# Reading a nanobody's interface with a thioesterase

A glutamate lies in a strand of the target, with leucines and arginines for neighbours, so charge and greasy surface sit side by side. The target is a PaaI family thioesterase from Blastococcus sp. CT_GayMR20, and the binder is a nanobody. Every structure and binding change here comes from computation, and none has been observed.

Target sequence: MALVRAIRDEQAEPPSGIRTLGLDRTHRWLRSVEPGRVLLDWLVDDAYLNLEGAVICSWIAALGDQALFFAASTLCADGEGTRMAQFDVRLLENITGGSVAVEARVLRRVEDRLHCECSFTVDGDLKALMIATIDVVPA

Starting nanobody: QVQLVESGGGLVQPGRSLRLSCAASGYTVSDYANAWYRQAPGKQRELVASILASGPTWYADSVKGRFTISRDNGKNTVYLQMNSLKPEDTAVYYCNVLFTDYWGQGTQVTVSS

This is the structural model for those sequences.
Amino acid sequence: MALVRAIRDEQAEPPSGIRTLGLDRTHRWLRSVEPGRVLLDWLVDDAYLNLEGAVICSWIAALGDQALFFAASTLCADGEGTRMAQFDVRLLENITGGSVAVEARVLRRVEDRLHCECSFTVDGDLKALMIATIDVVPA
Amino acid sequence: QVQLVESGGGLVQPGRSLRLSCAASGYTVSDYANAWYRQAPGKQRELVASILASGPTWYADSVKGRFTISRDNGKNTVYLQMNSLKPEDTAVYYCNVLFTDYWGQGTQVTVSS
């Protein structure tokens, strides 16, 4: 919890994937942090578009993976880490530009497995969703 | 074991409303993304509406503003309210747990003058 809040407040270094995803192009890209929930803002850039001008599914998945890592980390104790076990992505509509709100939530924990959901919205319209399971592992 | 049972289909005139129900057992509807699909004769099955466990909903353009997906967690049931029905809404409607092979048997909706 404290580390993710420190990253939001620019008091700790974010994972290197933040630069790869271009999230650092937006001031306060990690908009909110709550137990089991984070909200990211991602500004679409032409570099992430296919030839038809739509964000490629793999970048959606990478955004979700990063957002879910933060959400899961807020629920980890000292000495615990996380590992993505499985995810599925559904592209409901193309994303062609604008700012994507990426909301990641841990829905429940069963033993050492977190069941998670991530939504991708533009101007309040749901464009994609991701479901995932994340293992809690020793760090 | 997961079971999904649709009900509420029927024959209605254009402009009328129907409410479809999907009674679920073997899982909790609020823990998963739930969806309604439809399949018209000779066409591919299409996603009509979805509701995420966290609450956000999505609708296909052809039904946006007319259809509403919802759930009643106390009854473990997912609904599709269909208003202003058109002949092109005629199809078998299926409920589904999104990203799974859990499907209901389907309920026929026929919109005919």
């Amino acid at each position: 919890m404290a580390l993710v809040r420190a990253i939001r407040d620019e008091q700790a270094e974010p994972p290197s994937g933040i630069r790869t995803l271009g999230l650092d192009r937006t001031h306060r890209w990690l908009r909110s942090v709550e137990p089991g929930r984070v909200l990211l803002d991602w500004l679409v850039d032409d570099a992430y578009l296919n030839l038809e001008g739509a964000v490629i599914c793999s970048w959606i998945a990478a955004l979700g993976d990063q957002a879910l890592f933060f959400a899961a980390s807020t629920l980890c104790a000292d000495g615990e880490g996380t590992r993505m076990a499985q995810f599925d992505v559904r592209l409901l509509e193309n994303i062609t530009g604008g700012s994507v709100a990426v909301e990641a939530r841990v829905l429940r924990r069963v033993e050492d497995r977190l069941h998670c959901e991530c939504s991708f919205t533009v101007d309040g319209d749901l464009k994609a969703l991701m479901i995932a399971t994340i293992d809690v592992v020793p760090a | 074991q997961v079971q999904l049972v649709e009900s509420g289909g029927g024959l209605v005139q254009p402009g009328r409303s129907l409410r479809l129900s999907c009674a679920a057992s073997g899982y909790t509807v609020s823990d998963y993304a739930n969806a309604w699909y439809r399949q018209a004769p000779g066409k591919q099955r299409e996603l009509v509406a979805s509701i995420l466990a966290s609450g956000p909903t999505w609708y296909a353009d052809s039904v946006k503003g007319r259809f509403t997906i919802s759930r009643d967690n106390g009854k473990n049931t997912v609904y599709l309210q269909m208003n202003s029905l058109k002949p092109e809404d005629t199809a078998v409607y299926y409920c589904n747990v999104l990203f799974t092979d859990y499907w209901g048997q389907g309920t026929q909706v026929t919109v005919s003058s």

Numbering runs sequentially along each chain, without an antibody scheme. Each step alters the parent, the best design so far, and is compared with it.

## CDR2 and its neighbours

The binder's S54, in CDR2, hydrogen-bonds to target E117 through both backbone and side chain. Might S54F make a weaker binder? The prediction is a stronger one, and it becomes the parent. The backbone bond survives, while the ring lies against target E103, R105, L107, E117, C118 and S119. That broad contact probably outweighs the lost hydroxyl bond.

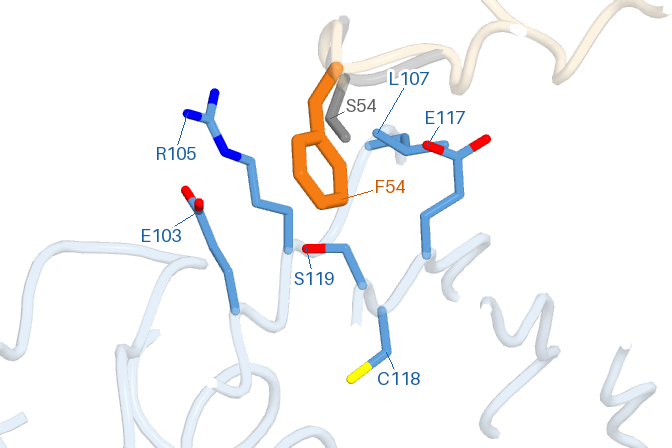
S54F beside target E103, R105, L107 and E117, with the old side chain gray, the new one orange and target residues blue. In every panel, a dashed line is a polar contact in that particular model; the text counts only contacts that most of the models share.

In CDR1, the backbone of D31 bonds to target R108, while P56 in CDR2 grazes target S119 and L126. Will the target be held less tightly after D31F and P56I? Far less, by prediction, and no reliable pose emerges. Losing a negative charge near arginine could matter, as could losing proline's rigidity.

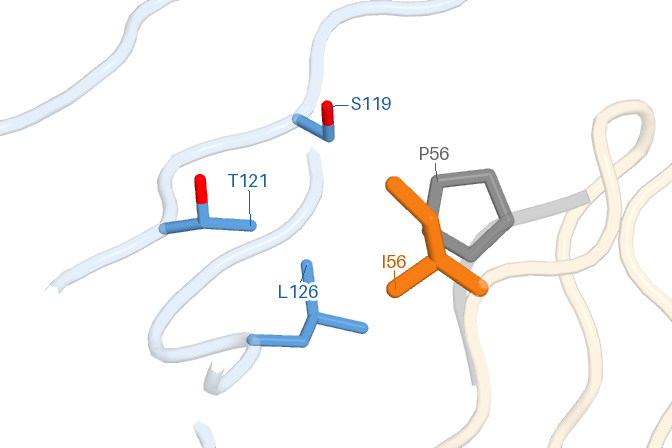
P56I with target S119, T121 and L126.

Now take T28S, F54M and T57Q. T28 in CDR1 has no lasting contact, F54 covers the patch around target E117, and T57 brushes target L126. Is binding up, down or flat? Down, in the model. Positions 28 and 57 behave as before, and methionine keeps the ring's contacts except L107. That loss may contribute, but the substitutions are not separated.

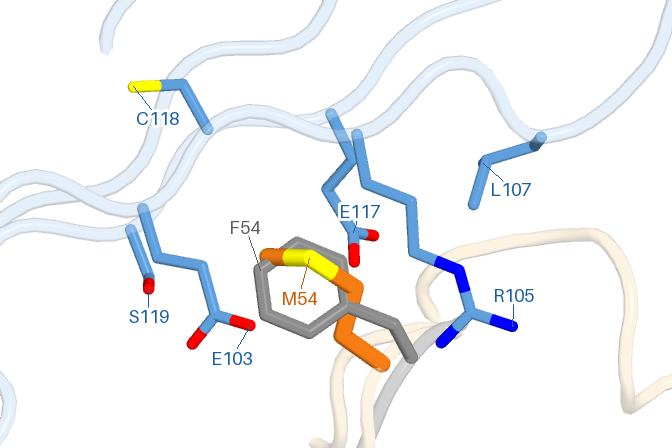
F54M with target E103, R105, L107 and E117.

F54M returns with Y32Q and L98V. In the parent, F54 covers the same patch, Y32 in CDR1 rests on and bonds to target R108, and L98 in CDR3 meets target R90 and L129. Does the trio hurt or help? It is predicted to help, and all three carry forward. Q32 only skims R108, M54 again misses L107, V98 meets I131 instead, and the binder's L52 gains target L126. The interface may settle more snugly, though no single substitution can claim the credit.

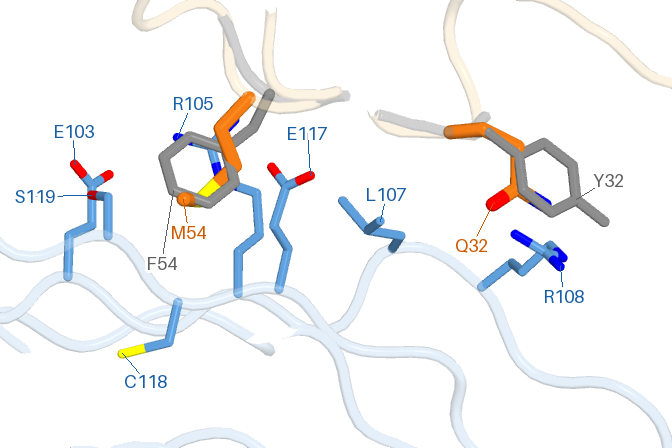
F54M and Y32Q with target R105, L107, R108 and E117.

## CDR2 beside the target's leucines

The binder's L52 lies against target E117, S119, L126 and L129, and P56 against L126. Do L52H and P56V raise binding? They lower it sharply in the prediction, leaving no dependable pose. A polar ring may suit the two leucines poorly, although valine could share the blame.

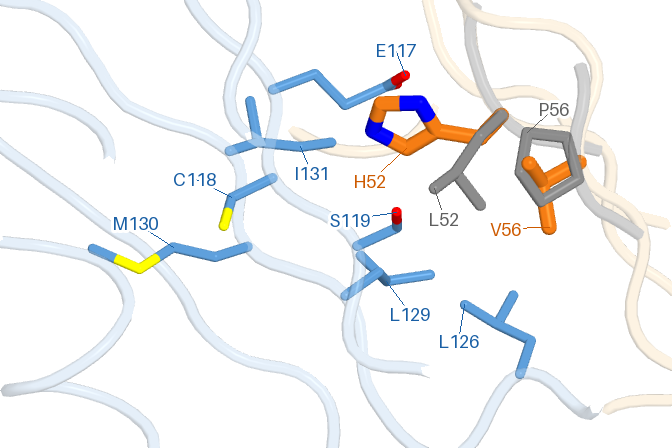
L52H and P56V laid onto the parent's pose, with target E117, S119, L126 and L129.

W58 in CDR2 rests on target loop residues L92 and E93 and hydrogen-bonds to E93. Is the W58F variant worse than the parent? Yes, it is computed to be worse. Phenylalanine touches both residues but lacks the indole NH, so the missing bond is the likely cost.

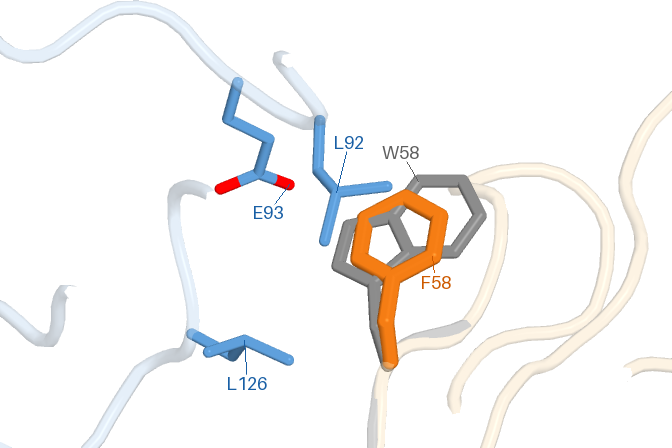
W58F with target L92, E93 and L126.

Return to L52, against target E117 and the leucines, and V98, against target I131. Might L52Y with V98A weaken binding? Yes, greatly, says the model, which cannot place the binder with confidence. Tyrosine may crowd its site, while alanine may fall short of I131.

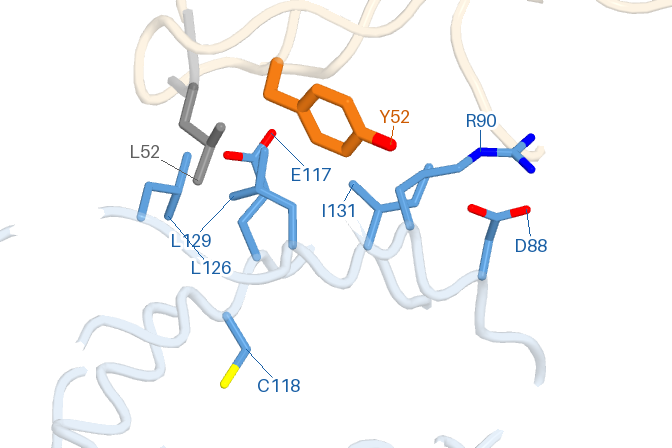
L52Y with target E117, L126, L129 and I131.

D31 still offers its backbone to target R108, and L52 keeps the same neighbours. Will the grip be looser after D31G and L52I? The predicted grip is much looser, with no trustworthy pose. Glycine could slacken CDR1, and isoleucine branches closer to the backbone than leucine, which could spoil the fit.

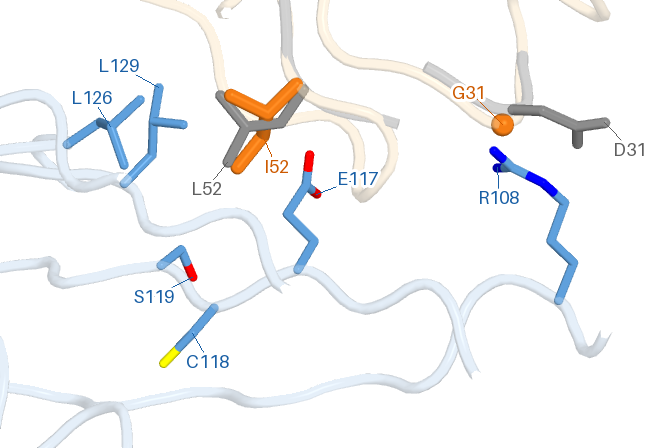
L52I and D31G with target R108, E117, L126 and L129.

## Across CDR2 and CDR3

M54 covers the patch around target E117, while F99 in CDR3 spans target D88, V89, R90, L129 and I131. With M54Y and F99E, is binding up, down or flat? Far down, by computation, and the pose is uncertain. Position 54 has accepted a ring before, so suspicion leans toward glutamate, a charge placed near D88 and hydrophobic side chains.

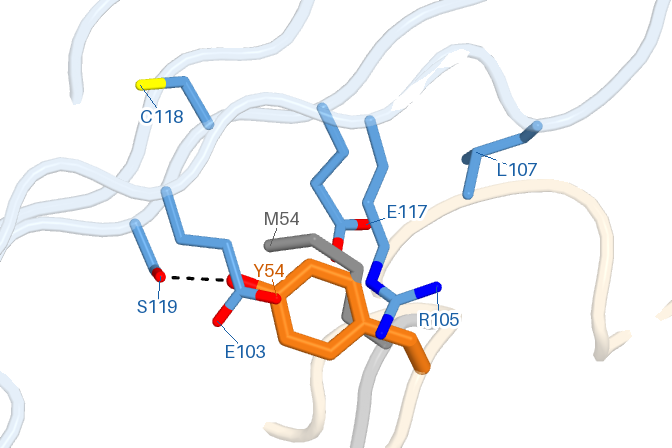
M54Y with target E103, R105, L107 and E117.

Consider T28S with P56L. T28 makes no steady contact, and P56 leans on target L126. Does this pair hurt or help? It helps, in the prediction, and both join the parent. S28 stays free of the target and L56 still meets L126. Leucine against leucine is a plausible match, but the contacts do not explain the gain.

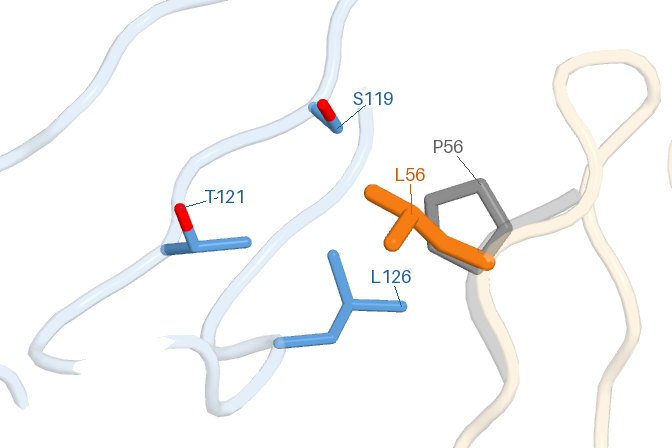
P56L with target S119, T121 and L126.

L52 now touches target E117, L126 and L129, M54 the patch around E117, and F99 the surface around I131. Do L52F, M54G and F99Q raise binding? Modelled binding falls steeply, and no convincing pose remains. Glycine removes a packing side chain, glutamine replaces a hydrophobic ring, and phenylalanine may be too bulky at 52.

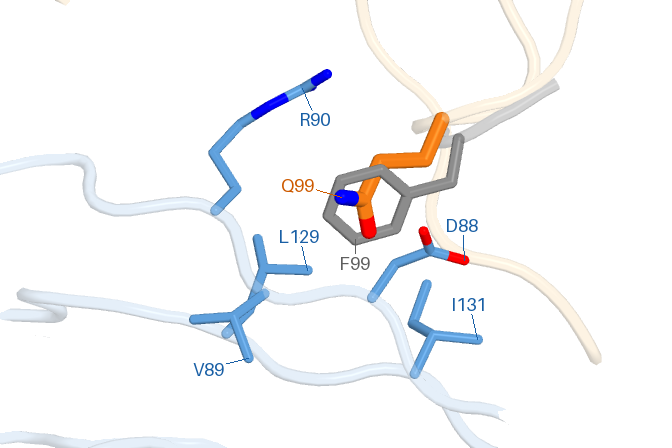
F99Q laid onto the parent's pose, with target D88, V89, R90, L129 and I131.

L52 and L56 both touch target L126, while W58 meets target L92 and E93. Is a variant with L52R, L56M and W58Q worse than the parent? Far worse, as predicted, and without a reliable pose. Arginine might seem a partner for E117, but it also brings charge to the leucines, and glutamine gives up the indole's broad face. Either could be costly.

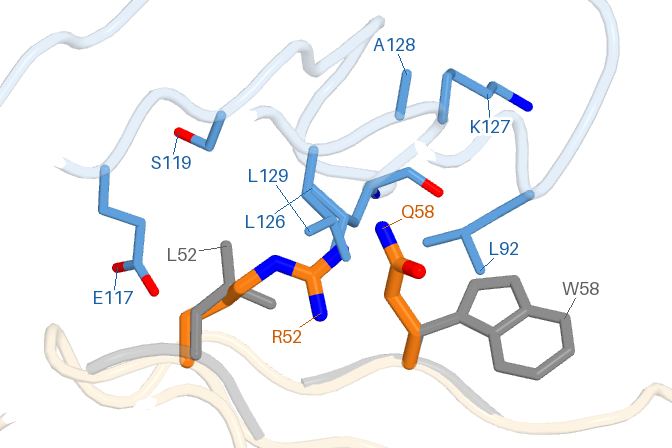
L52R and W58Q laid onto the parent's pose, with target L92, E117, L126 and L129.

## The target loop around E93

W58 rests on target L92 and bonds to E93. Might W58M alone make a weaker binder? Yes, a much weaker one is expected, with no secure pose. Methionine is hydrophobic but offers neither a flat ring nor a hydrogen-bond donor, which suggests that greasiness is not enough here.

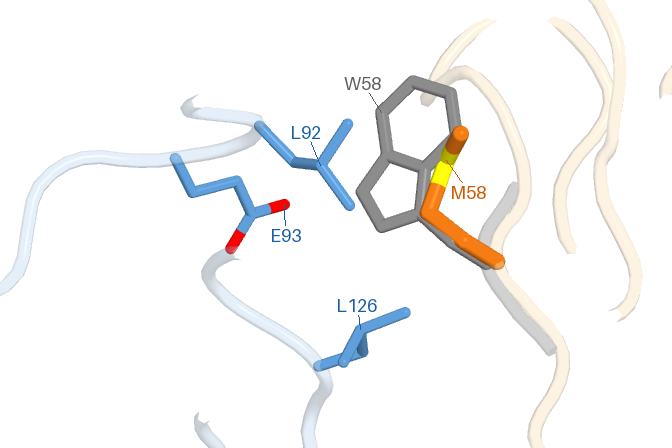
W58M with target L92, E93 and L126.

W58F comes up again, in a parent that now carries S28 and L56, where tryptophan still meets target L92 and E93. Is the target bound less tightly? Much less, in the model. The ring touches both residues and again loses the bond to E93. The contacts do not show why the penalty is larger this time.

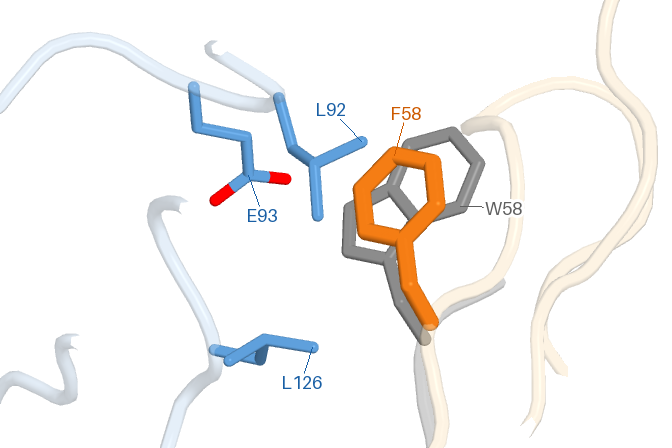
W58F with target L92, E93 and L126.

## The strands beneath CDR3

L52 meets target E117, L126 and L129, L56 meets L126, and F99 reaches from D88 to I131. After L52I, L56A and F99L, is binding up, down or flat? Predicted binding is far down. I52 keeps its partners, but A56 loses L126 and L99 loses L129. Elsewhere, M54 leaves target S119, V98 leaves I131, and framework K64 loses its salt bridge to E93. Smaller side chains may let the whole interface loosen.

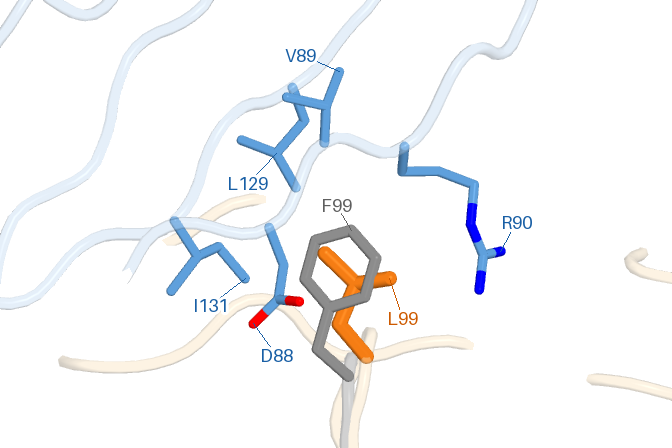
F99L with target D88, V89, R90, L129 and I131.

F99 touches target D88, V89, R90, L129 and I131. Does F99L by itself hurt or help? It is computed to hurt. Leucine keeps D88, R90 and I131 but misses V89 and L129, probably because it cannot cover as much surface as the ring.

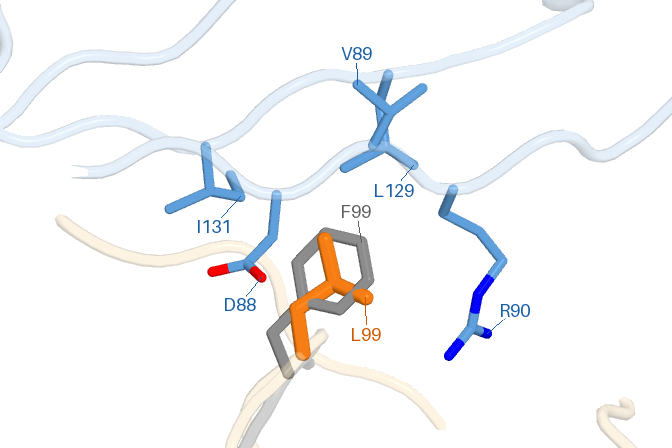
F99L with target D88, V89, R90, L129 and I131.

## What the target wants

The best design carries T28S, Y32Q, S54M, P56L and L98V. It is predicted to bind far better than the start, with a confidently modelled interface.

Best design: QVQLVESGGGLVQPGRSLRLSCAASGYSVSDQANAWYRQAPGKQRELVASILAMGLTWYADSVKGRFTISRDNGKNTVYLQMNSLKPEDTAVYYCNVVFTDYWGQGTQVTVSS

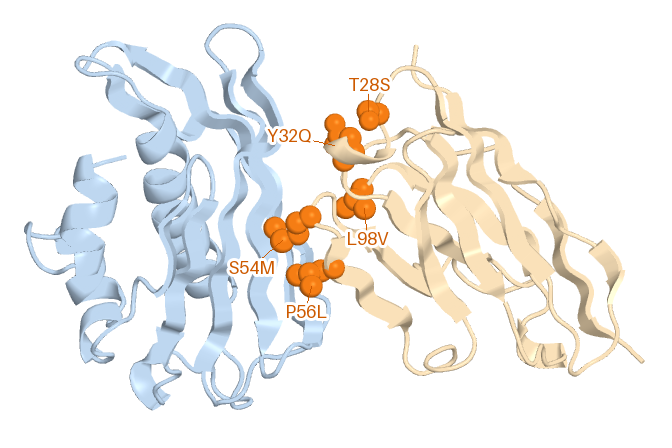
The whole final complex, with the target pale blue, the binder pale orange and side chains that differ from the start as orange spheres.

The predictions favor a large hydrophobic side chain at binder position 54, phenylalanine or methionine, above the backbone bonds from residues 53 and 54 to target E117. Single substitutions also support tryptophan at 58, for target L92 and E93, and phenylalanine at 99, for the surface around L129 and I131.

Leucine at 52 looks worth keeping, since every variant replacing it fares far worse, though always with other substitutions alongside. L56 against target L126 and V98 against I131 likewise have only shared evidence. The best design also retains three polar links, from the backbone of D31 to target R108, from framework Y37 to R90, and from K64 to E93.

The predictions weigh against shrinking the rings at 58 and 99 and, less certainly, against replacing D31 or putting polar or charged side chains at 52 and 99.